# Swapping side chains in an antibody Fv against an archaeal protein

The target is the condensin complex subunit 1 C-terminal domain-containing protein from unclassified Theionarchaea.

Target sequence (residues unprefixed): MTSKILDELAQKEDPSEEVAEIVIREPDLIPDLLEGITSENKRVKNRSIKILRTISSKKPELLYYHWSTFLSLMRGDDTICKWNAIDIIANLTPVDSQRNFDKIFDEYYDMIDDKTMITAAHIVDNSGKIALAKPEFRNKITELLLDVENDPRESTECTDILLGKTIVALDQYYDYIEDENKVIEFVKRRLKNRRPATRKKAEKFLKKWEK

Starting Fv (heavy chain H:, light chain L:, each numbered sequentially): VH: QVQLQQSGPGLVKPSGTLSLTCAVSGASISSIGTWSWVRQSPGRGLEWIGGILHNGITTYSPSLKSRVTMSVDQPKNQFSLHLTSVTAADTAVYYCARTLAGFNYWGQGTLVTVSS VL: DIQLTQSPSSLSVSVGDRVTITCRASQAINNYLAWYQQKPGKAPKLLLYAAKIRYSGVPSRFSGSGSGTDFTLTISSLQPEDFATYYCQHAYDDHFFGGGTKVEIK

Computed backbone of the complex, before any changes:
């Protein structure tokens, strides 16, 4: 049986936003998107996983059944699928009634030290959402985020980018952070950061939260 | 289109090892999903045996865990089941299956009889 | 281990009847439940997953409901090809099947 939706994903013009809206209204189409991830056509493959990420952000309950599939992609060798699966897993934490994330917390956060900066960035970028959804892990997530400054990277620019992302993640759940002084001091150390975007994020954070 | 084709002997002696192989076509064994074995007998109905990911991570049914081994042969695009120390209670139709949205692809089934 | 109890174990019904099959899980499983149809000598066929989402090609007369512990498969108007055995399944890391419900001609 030929899938009509996968044919649409092969087109030169990117239909991803329209397809995401259609699939949200017609969840019967979710298996077709999942099959799209196995496509030899790179355009179909990449669009399928990105649409699934969009659905996970808007309607995570529609994808929660497929937790094991996204976990296998996170563990797999395809880096684009892996990065999207890291995001999808985080997007599922608000509906994680079976505590599936709790079982893999250590595996997920081991990637905050990944040699590939982009992989680590995906972990940091998702940490605010996870901390909001998973109160029991907030202190541990905060410790791991603050430790980003101690992670030796091949370049200081990679560390500076991650530090900026760390400030944004901390901002998202700051109301729930117990050790406010540690976080404030961490952010103050970024006021002199070499990267202008990281300095701006630190200034904005301190204006908002330091009183 | 994904297809699963089973092979292996249909007769096994008591205390021996049941060995079955499932050849995958229309998809790579390295793609998403879980590759599984399920068996069916009149006394126990449908019983999941275990599943394996392309990277070798396995989950086995607790009741069979001590006797079950599964493996993936990526070059041949196949996965396999080994069940040791078999008895007459292991007589069943064995199915391989792929899990993507439920068990959505199944092999043809292999009747394995444990008899002397 | 999660146990799934299907009710009834069998039904005698006529073409056109509304058929309802229930599946109860021993603990809450959210929507990690699938439904299968099996005819003699054949592998099971996936009907529904995530409790209520029809798999590709499954007729609209099949519907599912439920969340948590109590789940239902409904056939709104039974067709001749629907005489079969139906299984529910908890579908996550570990997989457990219900005992089945045989739907047979009256």
């Amino acid at each position: 049986m030929t899938s009509k939706i996968l044919d649409e994903l092969a087109q030169k013009e990117d239909p991803s936003e329209e397809v995401a809206e259609i699939v949200i209204r017609e969840p019967d189409l979710i298996p077709d998107l999942l099959e799209g991830i196995t496509s030899e056509n790179k355009r179909v493959k990449n669009r399928s996983i990105k649409i699934l990420r969009t659905i996970s952000s808007k309607k995570p309950e529609l994808l929660y059944y497929h937790w094991s599939t996204f976990l296998s992609l996170m563990r797999g060798d395809d880096t684009i699928c892996k990065w999207n699966a890291i995001d999808i897993i985080a997007n599922l934490t608000p509906v994680d009634s079976q505590r599936n994330f709790d079982k893999i917390f250590d595996e997920y956060y081991d990637m905050i030290d990944d040699k590939t900066m982009i992989t680590a960035a995906h972990i940091v970028d998702n940490s605010g959402k996870i901390a909001l959804a998973k109160p029991e892990f907030r202190n541990k997530i905060t410790e791991l985020l603050l430790d980003v400054e101690n992670d030796p990277r091949e370049s200081t620019e990679c560390t500076d980018i991650l530090l900026g992302k760390t400030i944004v993640a901390l901002d998202q759940y700051y109301d729930y952070i117990e050790d406010e002084n540690k976080v404030i001091e961490f952010v103050k150390r970024r006021l002199k950061n070499r990267r202008p975007a990281t300095r701006k994020k630190a200034e904005k954070f301190l204006k908002k939260w330091e009183k | 289109q994904v297809q699963l084709q089973q092979s292996g002997p249909g007769l096994v002696k008591p205390s021996g090892t049941l060995s079955l192989t499932c050849a995958v076509s229309g998809a790579s064994i390295s793609s998403i999903g879980t590759w599984s074995w399920v068996r069916q007998s009149p006394g126990r109905g449908l019983e999941w045996i275990g599943g394996i990911l392309h990277n070798g991570i396995t989950t086995y049914s607790p009741s069979l865990k001590s006797r079950v081994t599964m493996s993936v042969d990526q070059p041949k695009n196949q996965f396999s089941l080994h069940l040791t120390s078999v008895t007459a209670a292991d007589t069943a139709v064995y199915y391989c299956a792929r899990t993507l949205a439920g068990f959505n692809y199944w092999g043809q089934g292999t009747l394995v009889t444990v008899s002397s | 281990d999660i146990q799934l109890t299907q009710s009834p174990s069998s039904l005698s019904v006529s073409v056109g009847d509304r058929v309802t099959i229930t599946c109860r899980a021993s603990q809450a499983i959210n929507n990690y439940l699938a439904w299968y149809q099996q005819k003699p000598g054949k592998a099971p066929k996936l009907l529904l997953y995530a409790a209520k989402i029809r798999y590709s090609g499954v007729p609209s007369r099949f519907s599912g409901s439920g969340s948590g512990t109590d789940f239902t498969l409904t056939i709104s108007s039974l067709q001749p090809e629907d005489f079969a055995t139906y299984y529910c399944q908890h579908a996550y890391d570990d997989h457990f099947f219900g005992g089945g419900t045989k739907v047979e001609i009256k």

All structures here are modeled, and every statement about binding is a prediction from those models, not a measurement.

## Trial 1

L:Ala91 in CDR-L3 rests against target Tyr65. What does the swap L:A91N do?

Prediction: A large predicted loss, so the starting design remains the parent. The model finds no reliable binding arrangement. The larger, polar side chain may not fit among its present neighbors.

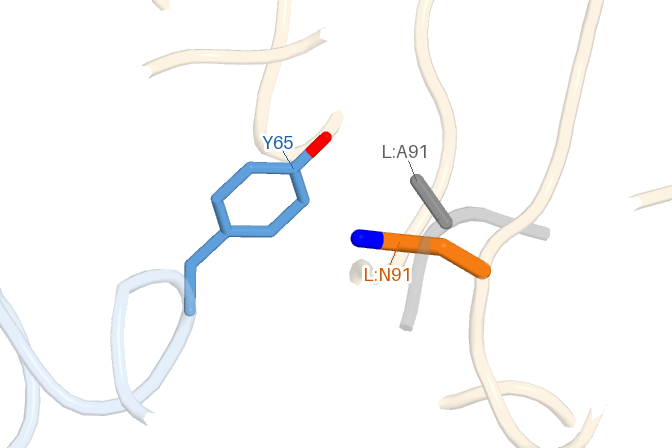
L:A91N beside target Tyr65, with the old side chain gray, the new one orange and target residues blue. Throughout, dashed lines are the polar contacts of just the one model drawn; the text counts only contacts that most of the models share.

## Trial 2

L:Arg54 forms a salt bridge with target Asp28, and L:Tyr92 hydrogen-bonds to Asn100. L:Asn31 grazes Glu61, Tyr64 and Tyr65, and L:Tyr55 grazes Pro31. How does L:N31V/L:R54T/L:Y55H/L:Y92D fare?

Prediction: Predicted affinity decreases sharply, and the parent stays. The complex is too uncertain for contacts to be assigned. Disrupting the polar links to Asp28 and Asn100 could contribute, but no swap is isolated.

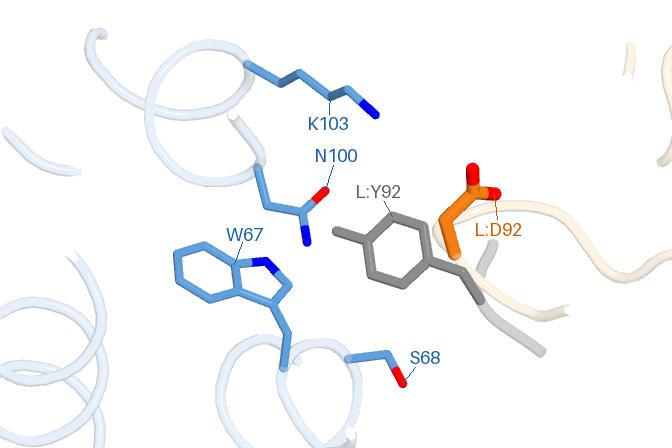
L:Y92D with target Trp67, Ser68, Asn100 and Lys103.

## Trial 3

L:Tyr32 in CDR-L1 lies against target Tyr64, Tyr65 and Gln98, and hydrogen-bonds to Asn100 and the Tyr64 backbone. What happens when L:Y32F removes its hydroxyl?

Prediction: The swap is expected to enhance affinity, and this design becomes the parent. L:Phe32 gives up the hydrogen bonds but keeps its ring against both tyrosines, while L:Ile53 gains contact with Asp28. A hydroxyl must shed water to enter an interface, and its bonds here may not repay that cost.

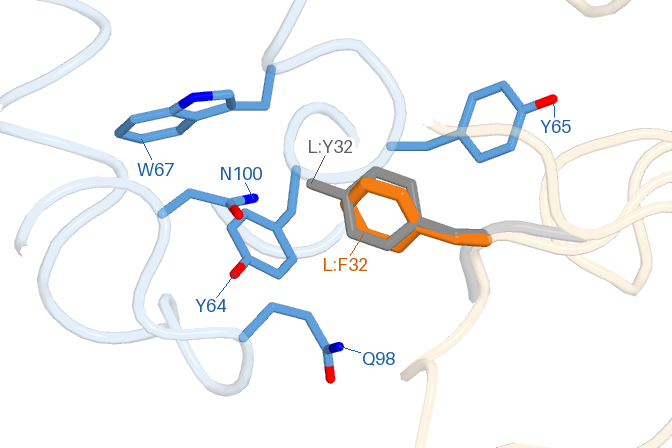
L:Y32F among target Tyr64, Tyr65, Trp67, Gln98 and Asn100.

## Trial 4

H:Ile32 in CDR-H1 contacts target Ile37, Thr38, Thr69 and Leu73, while H:Thr99 has no lasting target partner. L:Asn30 meets Tyr64, Ser97 and Gln98, and L:Phe32 meets Tyr64 and Tyr65. What follows from H:I32A/H:T99D/L:N30H/L:F32Y?

Prediction: A large predicted loss, and the swaps are dropped. H:Ala32 reaches only Ile37 and Leu73, L:His30 keeps only Gln98, and H:Asp99 finds no partner. L:Tyr32 bonds to Asn100 again. Trial 3 suggests that the restored hydroxyl is unfavorable, and thinner packing may add to the cost.

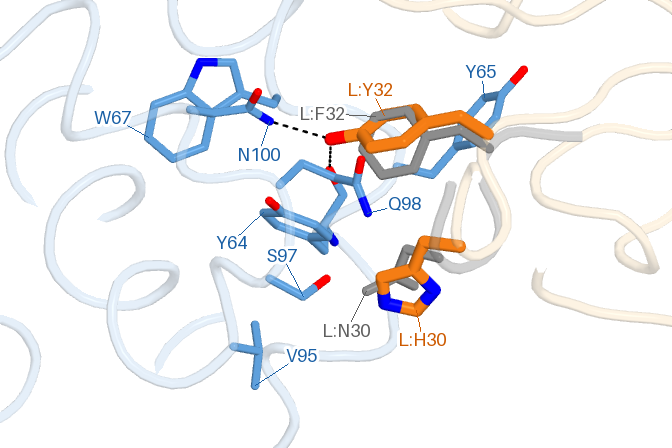
L:F32Y/L:N30H near target Tyr64, Tyr65, Ser97, Gln98 and Asn100.

## Trial 5

L:Asn30 contacts target Tyr64, Ser97 and Gln98. In CDR-L3, L:Ala91 touches Tyr65, L:Tyr92 touches Trp67 and Asn100, and L:Asp94 has no stable target contact. What is the effect of L:N30D/L:A91N/L:Y92G/L:D94Y?

Prediction: Predicted affinity increases, and all four swaps pass into the parent. L:Asp30 keeps the same partners, and L:Asn91 lies against Tyr65 and hydrogen-bonds to its backbone. L:Gly92 only skims Ser68, and L:Tyr94 stays unengaged. Elsewhere, H:Asn55 gains hydrogen bonds to Asp77 and the Arg75 backbone.

L:A91N alone is strongly disfavored in trial 1, so context appears to matter. A flexible glycine next door, or the earlier change to L:Phe32, may let the asparagine settle, though no single swap can take the credit.

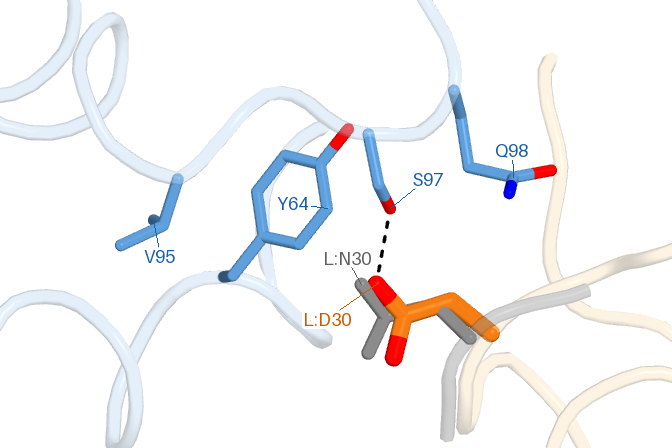
L:N30D with target Tyr64, Val95, Ser97 and Gln98.

## Trial 6

In CDR-H3, H:Leu100 sits against target Leu34 and Glu35, its backbone bonded to Thr69, and H:Tyr105 brushes Glu35. L:Gly92 skims Ser68, and L:Asp93 forms a salt bridge with Lys103. How does H:L100V/H:Y105R/L:G92W/L:D93Y compare with the parent?

Prediction: The set is expected to reduce affinity greatly and is not kept. H:Arg105 pairs with Glu35 and L:Trp92 bonds to Asn100, but H:Val100 no longer reaches Glu35. The Lys103 bridge and the bond from H:Asn55 to Asp77 also vanish. The new links apparently cannot offset what is lost.

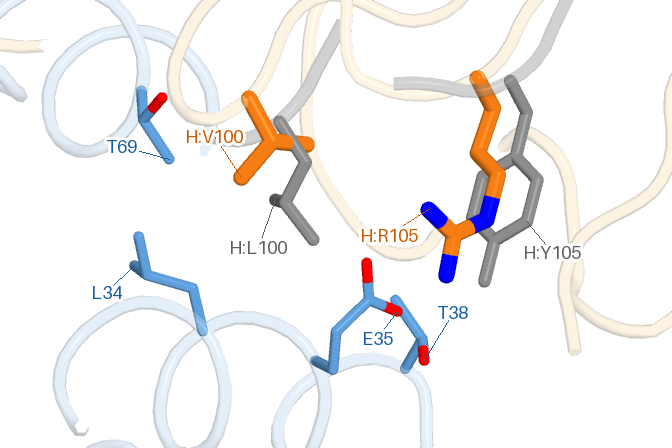
H:L100V/H:Y105R beside target Leu34, Glu35, Thr38 and Thr69.

## Trial 7

Framework residue L:Tyr49 contacts target Pro31, Tyr65 and His66 and bonds to the Pro27 backbone. L:Ala50 touches Tyr65, L:Phe32 meets Tyr64, Tyr65, Trp67 and Gln98, and H:Ser31 grazes Thr38. What comes of H:S31I/L:F32Y/L:Y49T/L:A50Y?

Prediction: A steep predicted loss leaves the parent in place. No dependable complex emerges. Three swaps surround Tyr65, so removing one ring and inserting another may spoil the fit there.

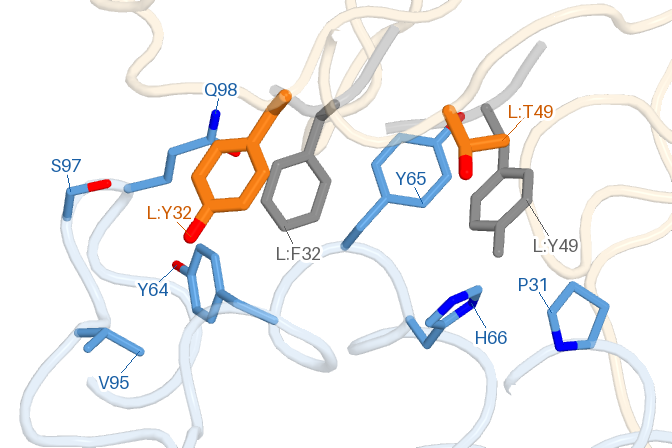
L:F32Y/L:Y49T with target Pro31, Tyr64, Tyr65, His66 and Gln98.

## Trial 8

L:Ile29 in CDR-L1 makes only glancing contact with target Gln98. What does L:I29F change?

Prediction: Predicted affinity decreases, so isoleucine stays. L:Phe29 engages Gln98 no more closely. L:Tyr49 loses its bond to Pro27, while polar links form elsewhere to target Asp28, Asp32 and Asp77. These contacts do not readily explain the loss; the bulkier ring may distort its own loop.

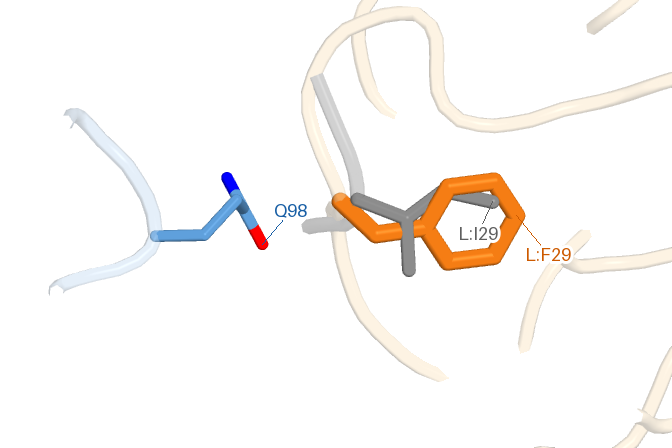
L:I29F beside target Gln98.

## Trial 9

H:Leu100 contacts target Leu34, Glu35 and Thr69. H:Tyr105, L:Ile29 and L:Ala34 lightly touch Glu35, Gln98 and Tyr65, respectively. Where does H:L100N/H:Y105R/L:I29Y/L:A34Y lead?

Prediction: These swaps are expected to reduce affinity severely, and the parent stands. The Fv cannot be placed on the target with confidence. A polar amide may suit Leu34 poorly, and two added tyrosines may crowd the light chain.

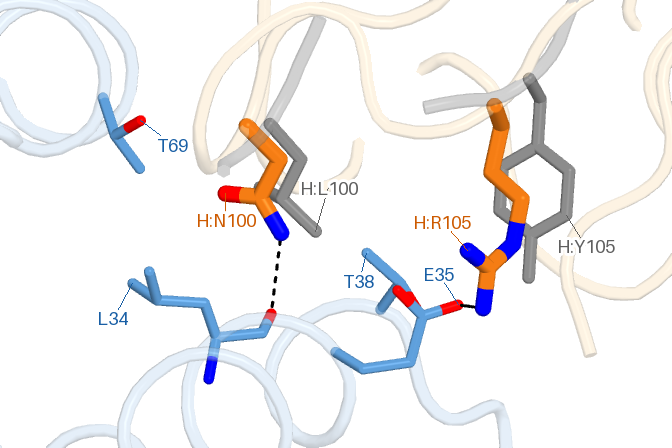
H:L100N/H:Y105R with target Leu34, Glu35, Thr38 and Thr69.

## Trial 10

L:Asp93 in CDR-L3 pairs with target Lys103. What happens with L:D93F?

Prediction: A predicted loss, and aspartate is retained. L:Phe93 finds no stable target contact, H:Asn55 lets go of Asp77, and L:Phe32 loses Trp67. A neutral ring cannot replace the charge pair, which suggests that the salt bridge helps hold the Fv in position.

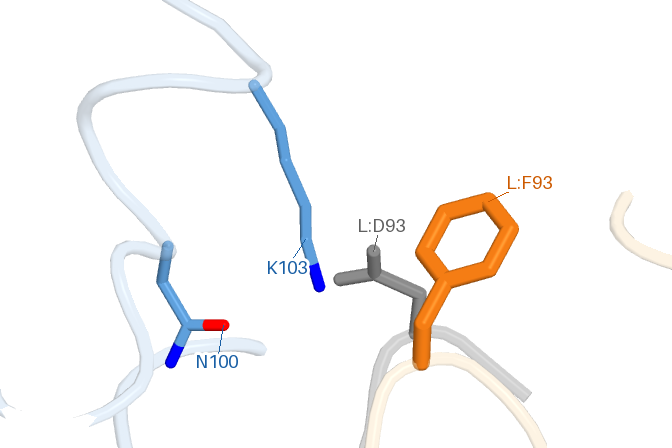
L:D93F near target Asn100 and Lys103.

## Trial 11

L:Ala50 in CDR-L2 rests on target Tyr65. L:Ile29, L:Arg54 and L:Gln89 just reach Gln98, Asp28 and Tyr65, respectively. How does L:I29V/L:A50V/L:R54K/L:Q89F fare?

Prediction: Predicted affinity decreases greatly, and none of the swaps is kept. The first three positions hold similar contacts, while L:Phe89 leaves the target. L:Asp30 loses Tyr64, and H:His54 replaces H:Asn55 at Asp77. Such modest changes hardly explain so large a drop, although added bulk at L:50 or L:89 may shift the loops.

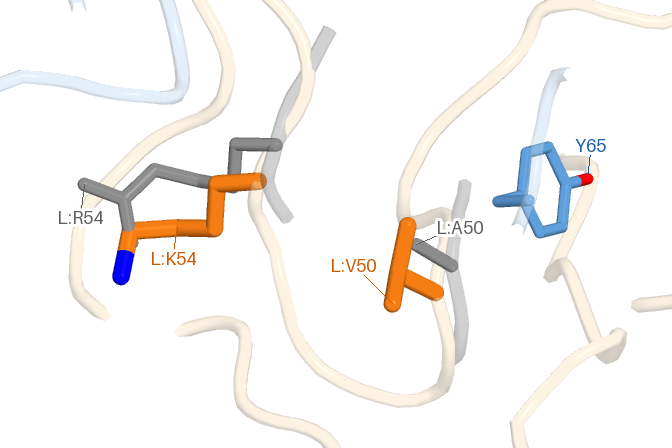
L:A50V/L:R54K with target Tyr65.

## Trial 12

H:Asn104 in CDR-H3 hydrogen-bonds to target Glu35. What is the effect of H:N104T?

Prediction: Predicted affinity is about the same, and the parent is retained. H:Thr104 only brushes Glu35, but H:Tyr105 now bonds to that glutamate, and H:His54 bonds to Asp77. A neighboring hydrogen-bond donor seems able to cover for the asparagine.

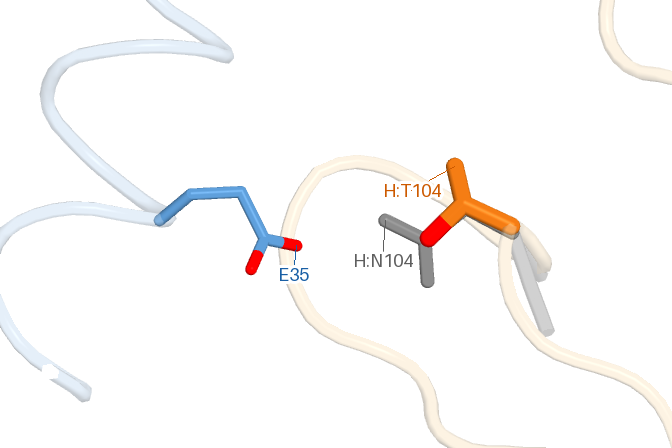
H:N104T beside target Glu35.

## Trial 13

H:Ile32 lies on the hydrophobic target residues Ile37 and Leu73. What happens when H:I32G removes its side chain?

Prediction: Essentially no change in affinity is expected, and the swap is not carried forward. H:Gly32 merely grazes Thr38, which H:Arg98 and H:Leu100 now contact. H:Arg98 loses its bridge to Glu35 as H:Tyr105 gains a bond there. Either this rearrangement compensates, or the isoleucine may contribute little to begin with.

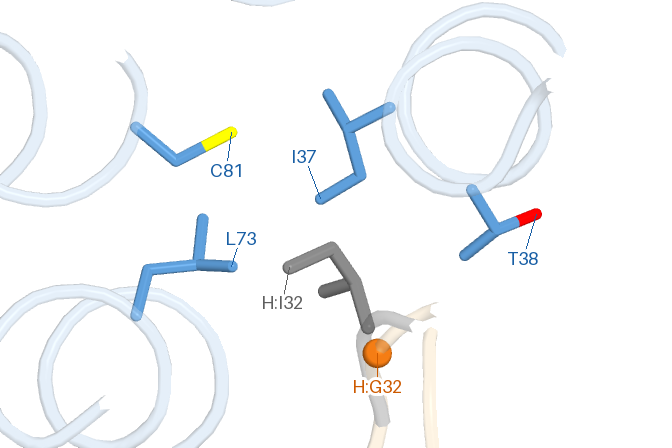
H:I32G among target Ile37, Thr38, Leu73 and Cys81.

## Trial 14

H:Arg98 forms a salt bridge with target Glu35, which H:Tyr105 brushes. H:Ala101 touches Pro31, and L:Tyr49 engages Pro27, Pro31, Tyr65 and His66. What follows from H:R98H/H:A101G/H:Y105T/L:Y49H?

Prediction: The combination is expected to reduce affinity and is set aside. The H:Gly101 backbone bonds to Tyr65 and Thr69, and L:His49 keeps the ring contacts without the Pro27 bond. H:His98 and H:Thr105 are disengaged, and H:Leu100 loses Glu35. Leaving that glutamate with fewer partners is a plausible cause.

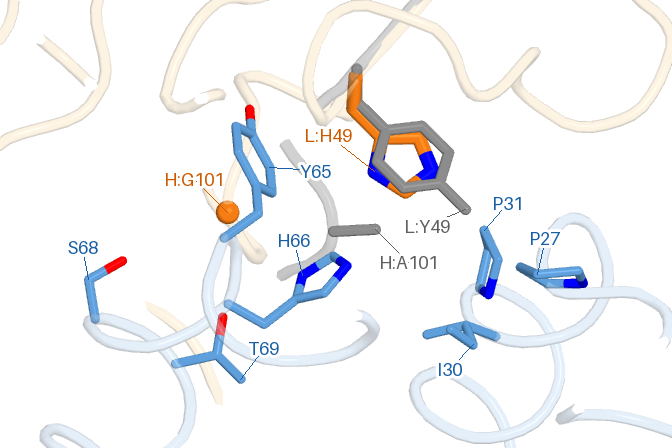
L:Y49H/H:A101G with target Pro27, Pro31, Tyr65, His66 and Thr69.

## Trial 15

L:Phe32 nestles among target Tyr64, Tyr65, Trp67 and Gln98. How does L:F32I compare?

Prediction: A large predicted loss, so phenylalanine stays. L:Ile32 misses Trp67 while keeping the other partners, L:Asp30 stops resting on Gln98, and Asp77 passes from H:Asn55 to H:His54. Hydrophobicity alone seems insufficient: a flat ring probably fits this aromatic cluster better than a branched chain.

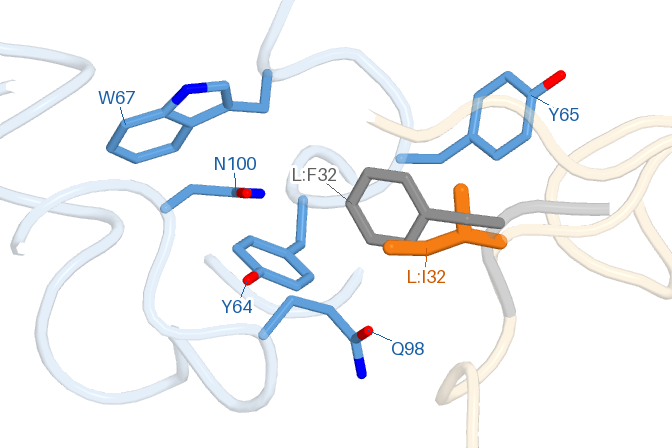
L:F32I among target Tyr64, Tyr65, Trp67, Gln98 and Asn100.

## Trial 16

H:Ala101 touches target Pro31, L:Ala50 touches Tyr65, L:Ile29 skims Gln98, and L:Asp93 pairs with Lys103. What does H:A101H/L:I29Y/L:A50V/L:D93A do?

Prediction: Predicted affinity decreases steeply, and the parent holds. The modeled placement is too doubtful to give new contacts. Three larger side chains may cause crowding, and the charge that pairs with Lys103 is gone.

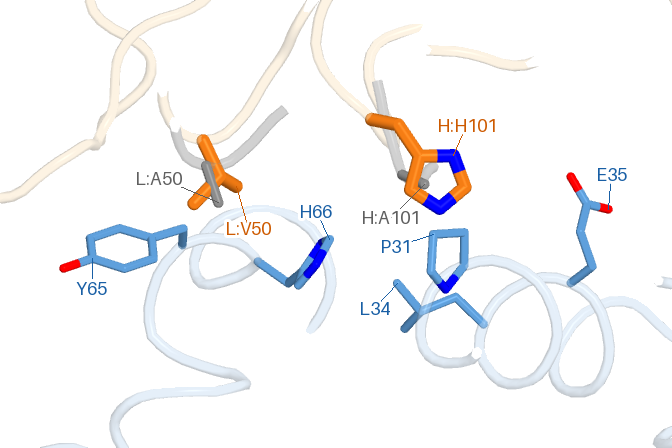
H:A101H/L:A50V near target Pro31, Leu34, Glu35, Tyr65 and His66.

## What the predictions favor

The best design comes from trial 5 and carries L:N30D/L:Y32F/L:A91N/L:Y92G/L:D94Y, a large predicted gain over the start.

Final sequence: VH: QVQLQQSGPGLVKPSGTLSLTCAVSGASISSIGTWSWVRQSPGRGLEWIGGILHNGITTYSPSLKSRVTMSVDQPKNQFSLHLTSVTAADTAVYYCARTLAGFNYWGQGTLVTVSS VL: DIQLTQSPSSLSVSVGDRVTITCRASQAIDNFLAWYQQKPGKAPKLLLYAAKIRYSGVPSRFSGSGSGTDFTLTISSLQPEDFATYYCQHNGDYHFFGGGTKVEIK

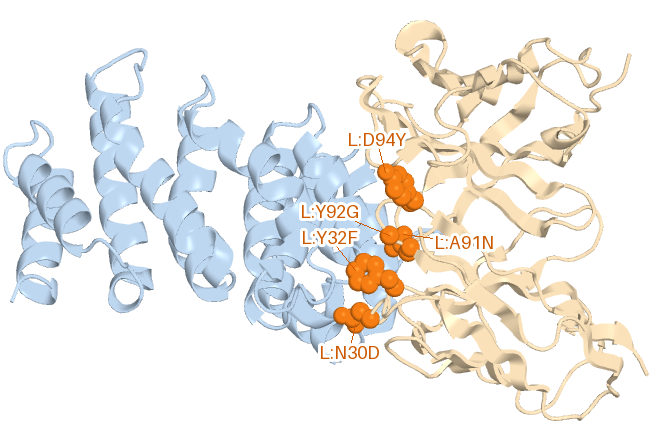
The whole final complex, with the target pale blue, the binder pale orange and side chains that differ from the start as orange spheres.

The predictions favor a close fit around target Tyr64 and Tyr65. The clearest preference is at L:32, where phenylalanine outperforms both tyrosine and isoleucine. Aromatic L:Tyr49 and small L:Ala50 also line Tyr65. L:Asn91 bonds to its backbone, but is favored only in a design that also has L:Asp30, L:Phe32, L:Gly92 and L:Tyr94.

Around this center, the favored design matches charges, with acidic L:Asp93 at target Lys103 and basic H:Arg98 at Glu35, although the latter bridge can be lost without predicted cost when other contacts form. Hydrophobic H:Leu100 covers Leu34, and polar H:Asn55 engages Arg75 and Asp77, though neither is tested alone. H:32 tolerates glycine, and H:104 tolerates threonine.

The predictions argue against removing the acid at L:93 or placing an aromatic ring at L:29. Enlarging L:Ala50 and replacing H:Leu100 also look unfavorable, though that evidence comes only from combined swaps. Extra hydrogen bonds do not by themselves assure a predicted gain.